Client: What surface does this nanobody cover on its target, a MarR family transcriptional regulator from Vibrio?

Target: MFESDKTKVRNLLVATRFGISASEMPTIIGVKQDKALKLINELKQEGEDIHSLGEGNNPEELVLYSIGEIEP

Starting nanobody: EVQLVESGGGLVQAGGSLRLSCAASGFTFDLWTEGWYRQAPGKQRVVVASINSDGTTKYSNSVKGRFTISRDNAKNTVYLQMNSLKPEDTAVYYCAKKTYYFDGGDLQSAAYWGQGTQVTVSS

Predicted complex (target, then binder):
Amino acid sequence: MFESDKTKVRNLLVATRFGISASEMPTIIGVKQDKALKLINELKQEGEDIHSLGEGNNPEELVLYSIGEIEP
Amino acid sequence: EVQLVESGGGLVQAGGSLRLSCAASGFTFDLWTEGWYRQAPGKQRVVVASINSDGTTKYSNSVKGRFTISRDNAKNTVYLQMNSLKPEDTAVYYCAKKTYYFDGGDLQSAAYWGQGTQVTVSS
């Protein structure tokens, strides 16, 4: 069964215990940064428990995301 | 066993510079990101700079233009050059290394942290 880009992003956000930035996603799962940010917003709107850590809300800024609490 | 050791912290006057180092050992994973985080007294630890495995760097707004992350792969060492320091940069600085791997087809992640190095910027 193939996975959509949204499913790949969701699975990565579930797997990370310490948060992951959108800029890391191209290397890890092959999803470009700006698409990853769009998909994160869609997941949040769909009710996923998206947590974030970082300064700012701009796509160019460094923010770590996860589904569930970001562990220290 | 992965070990991270930070160095280079200290006391500096506002406007000054410091260079932090993070020497890593025992790292064996292919997919990784390195970063610098800081935690001011009574505040949550936040990320200030990252460098991906492909060399892409990103910075928080509060440090962009003043801090530079870099990596020396031969020494397995990551640096944070901090210029134009401000009192609000006062914090314990931690380096971290995140890795991702597949275990039985499932994507897994792990993070490794150093012990931290104190940076104090006086006015």

Consultant: It covers a hydrophobic patch of target L12, A15, F18, I20 and I28, polar helix residues S23, E24 and T27, and the stretch from E55 to L64. The binder's CDR loops meet the first two areas, and mainly its framework meets the third. Numbering is sequential along each chain. All structures and outcomes here are computed, with no experiment behind them.

Client: Would swapping the starting template for the Y100F variant improve our hit?

Consultant: Yes, an improvement is predicted. In CDR3, phenylalanine keeps tyrosine's contacts with target L12, I20 and I28 and adds F18, suggesting that this greasy patch prefers a ring without a hydroxyl. Binder N52 also gains a hydrogen bond to target T27. Y100F becomes the template.

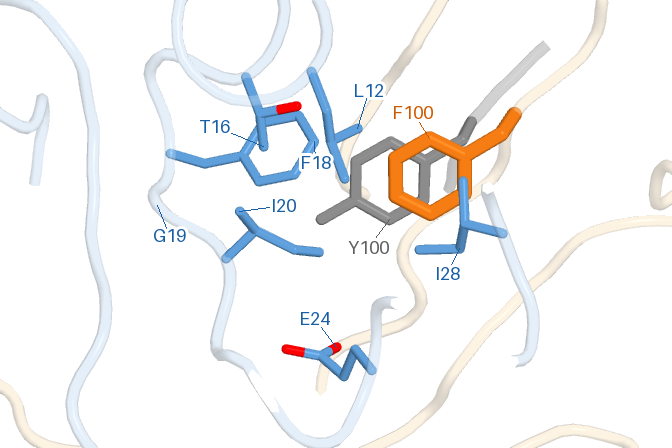
Y100F near target L12, F18, I20 and I28, with the old side chain gray, the new orange and target residues blue. In every panel, a dashed line is a polar contact in that particular model; the text counts only contacts that most of the models share.

Client: Does Y59F+L107V+S109N gain or lose affinity compared with the template?

Consultant: It loses predicted affinity, so the template stays. The shorter V107 reaches target L12 but no longer A15. N109 adds a hydrogen bond to the target's R17 backbone but leaves F18, while position 59 remains peripheral. Thinner hydrophobic contact may be responsible, though no mutation is isolated.

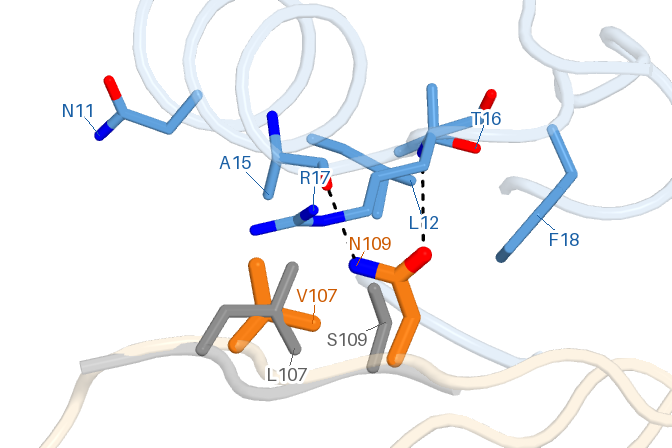
S109N and L107V beside target L12, A15, R17 and F18.

Client: Is T56K+K58E+F102Y expected to enhance or reduce affinity?

Consultant: It is expected to reduce it sharply. K56 only grazes the target, Y102 has no lasting contact, and E58 trades a hydrogen bond with target Q33 for bonds to S21 and S23. Binder F100 and S109 lose target F18, and binder N52 loses the target's S23 backbone, which may outweigh the gains.

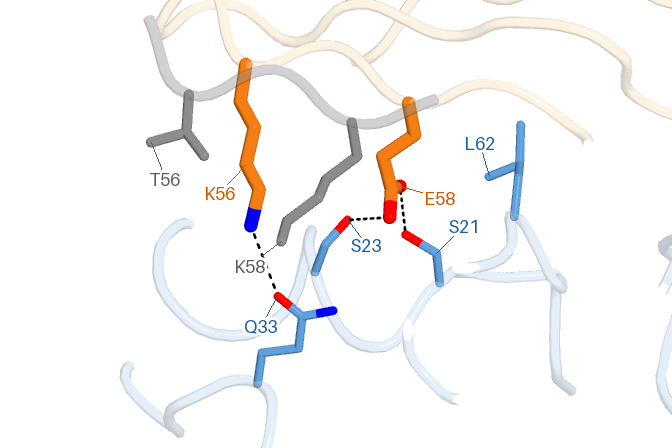
K58E and T56K with target S21, S23, Q33 and L62.

Client: Can F100I out-bind the template?

Consultant: No, it is predicted to fall short. Isoleucine retains target L12 and I28 but loses F18 and I20. A branched chain apparently cannot span this patch as a flat ring does.

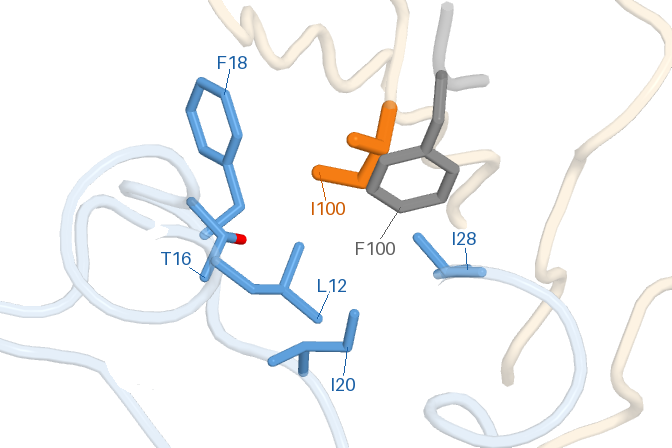
F100I among target L12, F18, I20 and I28.

Client: Would moving to F100P improve our hit?

Consultant: No, it is a large predicted setback, and no reliable bound arrangement emerges. Proline removes the ring that meets target L12, F18, I20 and I28, and may also distort CDR3.

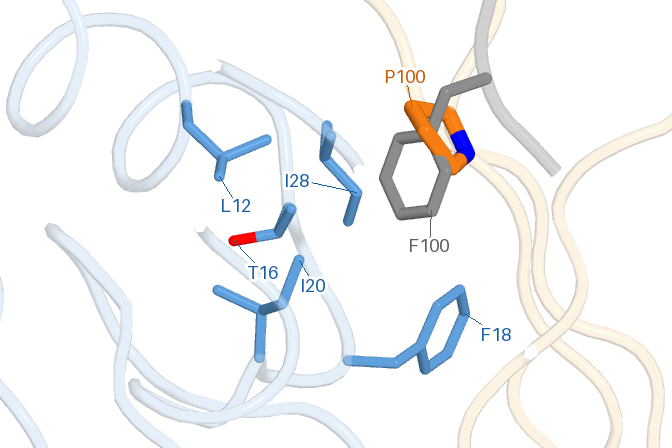
F100P with target L12, F18, I20 and I28.

Client: Does T33G+F102S+S109T gain or lose affinity?

Consultant: It loses heavily in the prediction, with no trustworthy placement on the target. Glycine cannot supply binder T33's side-chain hydrogen bond to target E24. That is a plausible cause, but this round cannot separate it from the other mutations.

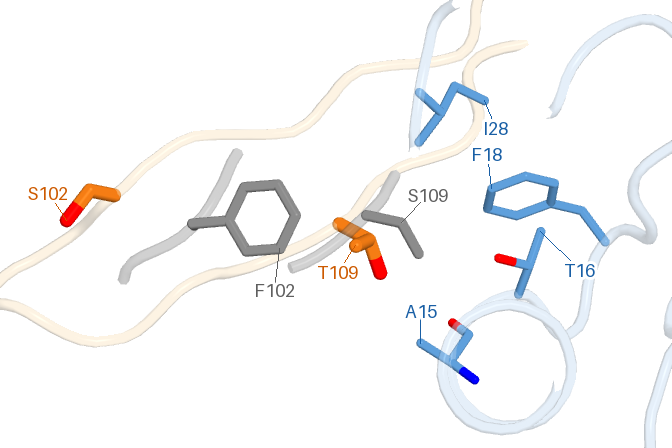
S109T and F102S, laid onto the template's pose, near target A15, F18 and I28.

Client: Should we expect K58A to enhance or reduce affinity?

Consultant: Expect it to enhance affinity. In CDR2, lysine lies against target S23 and hydrogen-bonds to Q33, whereas alanine only brushes S23 and L62. Binder V46 gains contact with target G54. These contacts hardly explain the improvement; perhaps a long, flexible lysine is costly to hold here. The template is now Y100F+K58A.

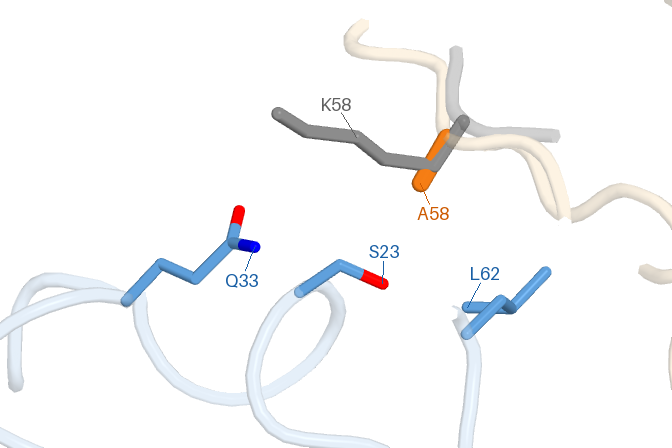
K58A beside target S23, Q33 and L62.

Client: Can K98H out-bind that template?

Consultant: No, its modelled binding falls far short. Binder K98 forms a salt bridge with target E24 and a hydrogen bond to the G19 backbone. Histidine keeps only the contact with target F18, probably because it is shorter and mostly uncharged.

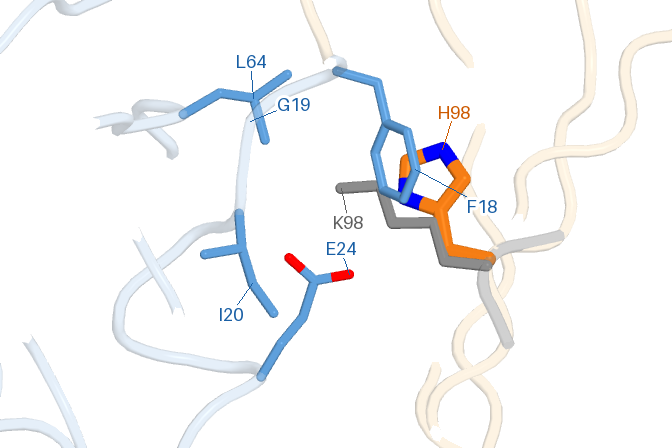
K98H with target F18, G19 and E24.

Client: Would swapping in N52Y+K98M+F100V improve things?

Consultant: No, a major setback is predicted, with no dependable complex. The mutations replace the asparagine that bonds to target S23 and T27, the charge that pairs with E24, and the ring over I20 and I28. Any of these could matter.

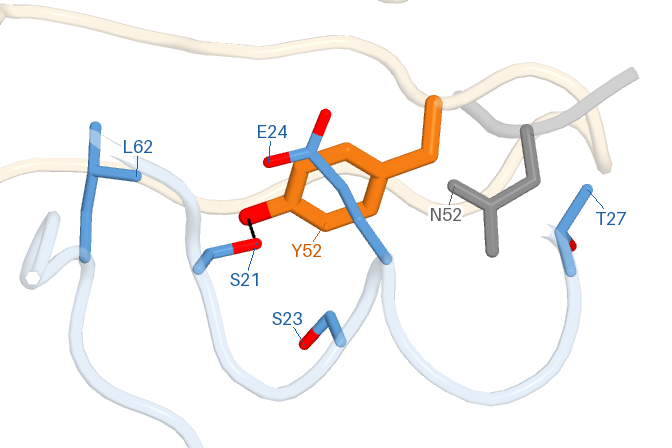
N52Y near target S23, E24 and T27.

Client: Does A110S gain or lose affinity?

Consultant: Neither; predicted affinity is about the same. Both side chains merely skim target F18, so the added hydroxyl seems to have little to do. The template keeps A110.

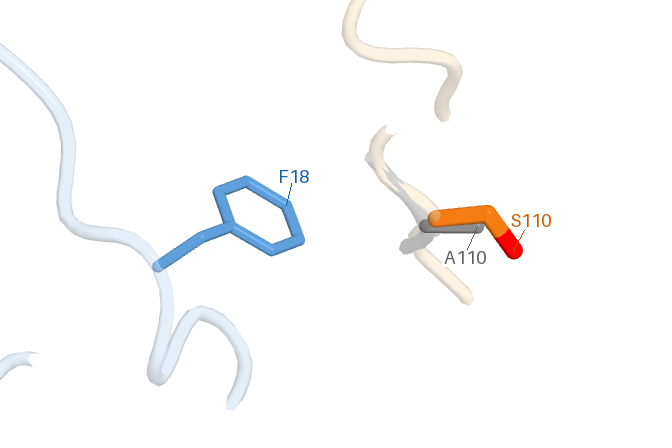
A110S beside target F18.

Client: Is K98T+F100Y+A110S expected to be enhancing or reducing?

Consultant: Expected to be strongly reducing. T98 loses the links to target E24 and G19, the nanobody shifts, and its T33 stops hydrogen-bonding to E24. Y100 adds a bond to target T16 without rescuing the design. Since A110S alone is neutral, the other mutations are likelier causes.

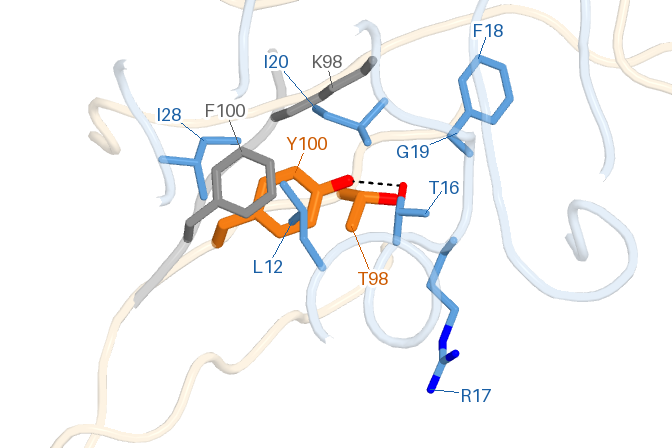
F100Y and K98T among target T16, F18, G19 and I20.

Client: Can W32L+A58L+S109W out-bind the template?

Consultant: No, it is predicted to fall far short, and its placement is uncertain. In the template, W32 and A58 make only glancing contact, while S109 sits against target A15 and F18. Tryptophan may be too bulky there, though its effect is not isolated.

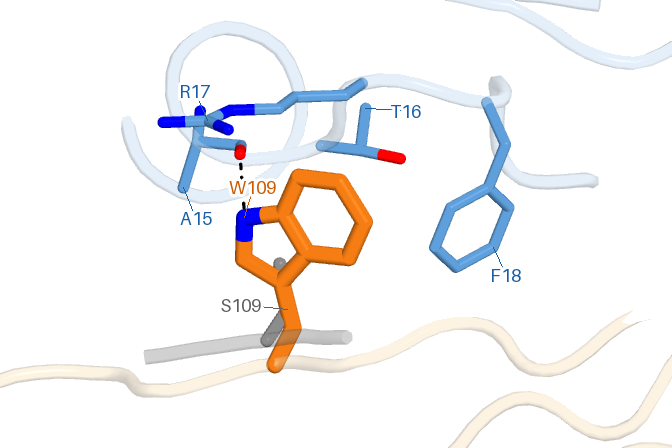
S109W with target A15, T16, R17 and F18.

Client: Would T33V+L107V+S109D improve our hit?

Consultant: No, it is a computed setback. D109 gains hydrogen bonds to target T16 and R17, plus a salt bridge with R17. However, V33 lacks the hydroxyl that bonds to target E24, and V107 loses target A15. The new polar contacts apparently do not cover the losses.

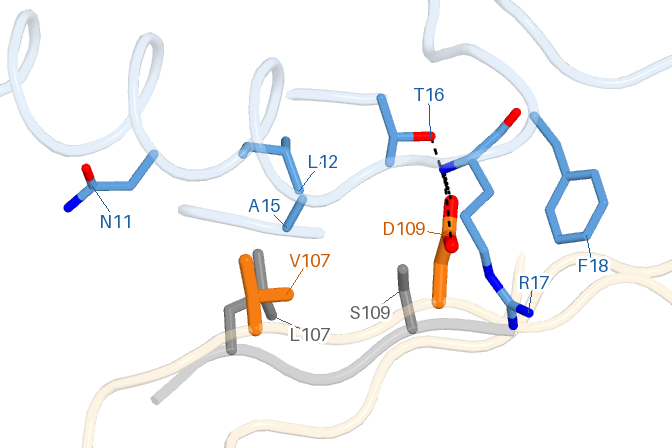
S109D and L107V near target L12, A15, T16 and R17.

Client: Does L31I+D106I+S109A gain or lose affinity?

Consultant: It gains predicted affinity. In CDR1, I31 rests against target T27, which leucine only grazes. A109 keeps target F18 while giving up the A15 backbone bond, and position 106 has no stable contact either way. Elsewhere, binder S50 meets target L62 and binder W113 meets target P72. Closer packing may help, but no single mutation earns the credit. All three join the template.

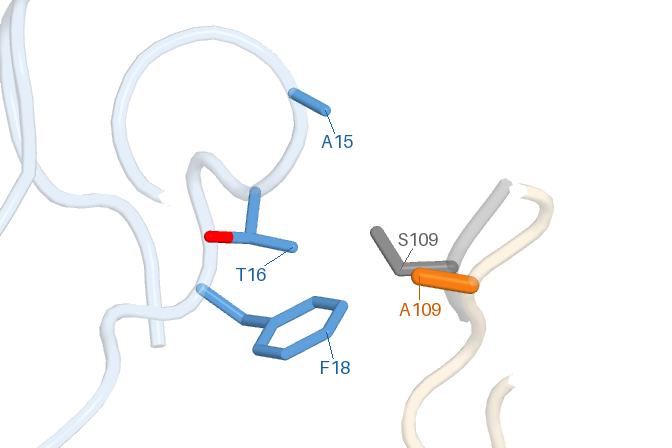
S109A beside target A15, T16 and F18.

Client: Is K98G expected to enhance or reduce affinity?

Consultant: It is expected to reduce it greatly. Glycine forfeits the bonds to target E24 and G19, the nanobody moves, and its N52 loses hydrogen bonds to target S23 and T27. The lysine thus appears to anchor neighbouring contacts too.

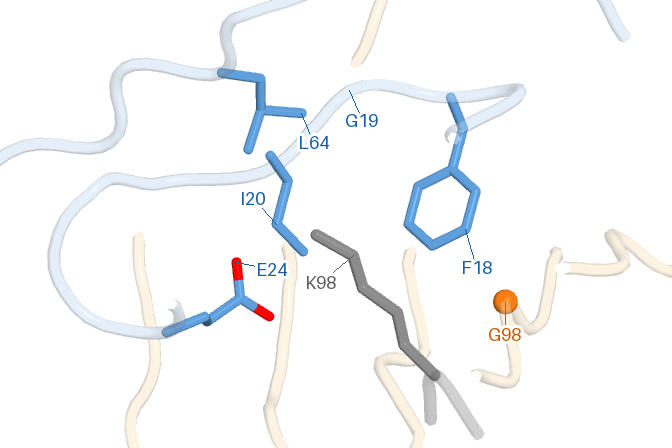
K98G with target F18, G19 and E24.

Client: Can I31H+T33H+D54S out-bind the template?

Consultant: No, it falls far short in the prediction. H31 loses target T27, and S54 stays marginal. H33 hydrogen-bonds to target E24 and T27, but binder N52 loses its own bond to T27 and binder K98 fits less closely against E24. The larger histidine may crowd its neighbours, although the effects cannot be separated.

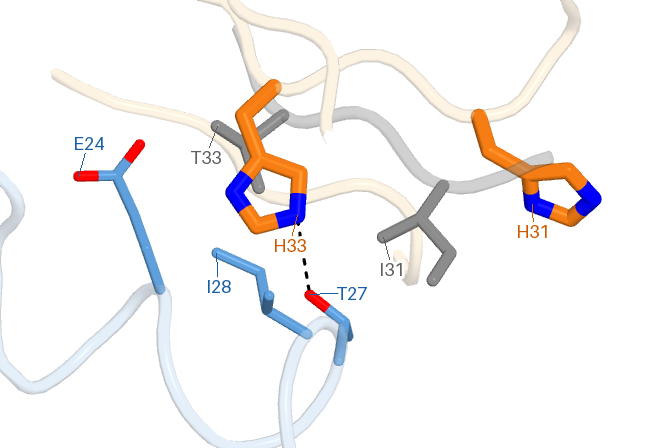
T33H and I31H near target E24, T27 and I28.

Client: Which design ranks best overall?

Consultant: The one carrying L31I+K58A+Y100F+D106I+S109A, which is predicted to bind far better than the start, with a confidently modelled interface.

Its sequence: EVQLVESGGGLVQAGGSLRLSCAASGFTFDIWTEGWYRQAPGKQRVVVASINSDGTTAYSNSVKGRFTISRDNAKNTVYLQMNSLKPEDTAVYYCAKKTFYFDGGILQAAAYWGQGTQVTVSS

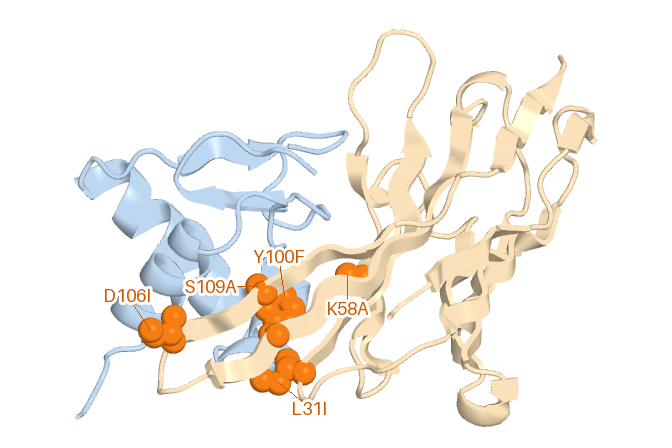
The whole final complex, with the target pale blue, the binder pale orange and side chains that differ from the start as orange spheres.

Client: What does this target want from a binder?

Consultant: The predictions favor a long, positive lysine at binder position 98, reaching target E24 and the G19 backbone, and phenylalanine at 100, covering target F18, I20 and I28. Compact polar binder residues T33 and N52 supply hydrogen bonds along target S23, E24 and T27. Around them, the best design sets hydrophobic I31, L107 and A109 against target T27, L12 and F18, although support for these and for T33 and N52 comes only from combined mutations. At binder position 58, a small alanine is favored over lysine.

The unvaried framework completes the interface, with binder V47 against target L62 and L64, and binder R38, S60 and S62 engaging target E55.

The predictions argue against replacing K98 or putting isoleucine or proline at 100, and more tentatively against bulk at 33 or 109. They also discourage adding polar contacts at the expense of the bonds to target E24 or coverage of the hydrophobic patch.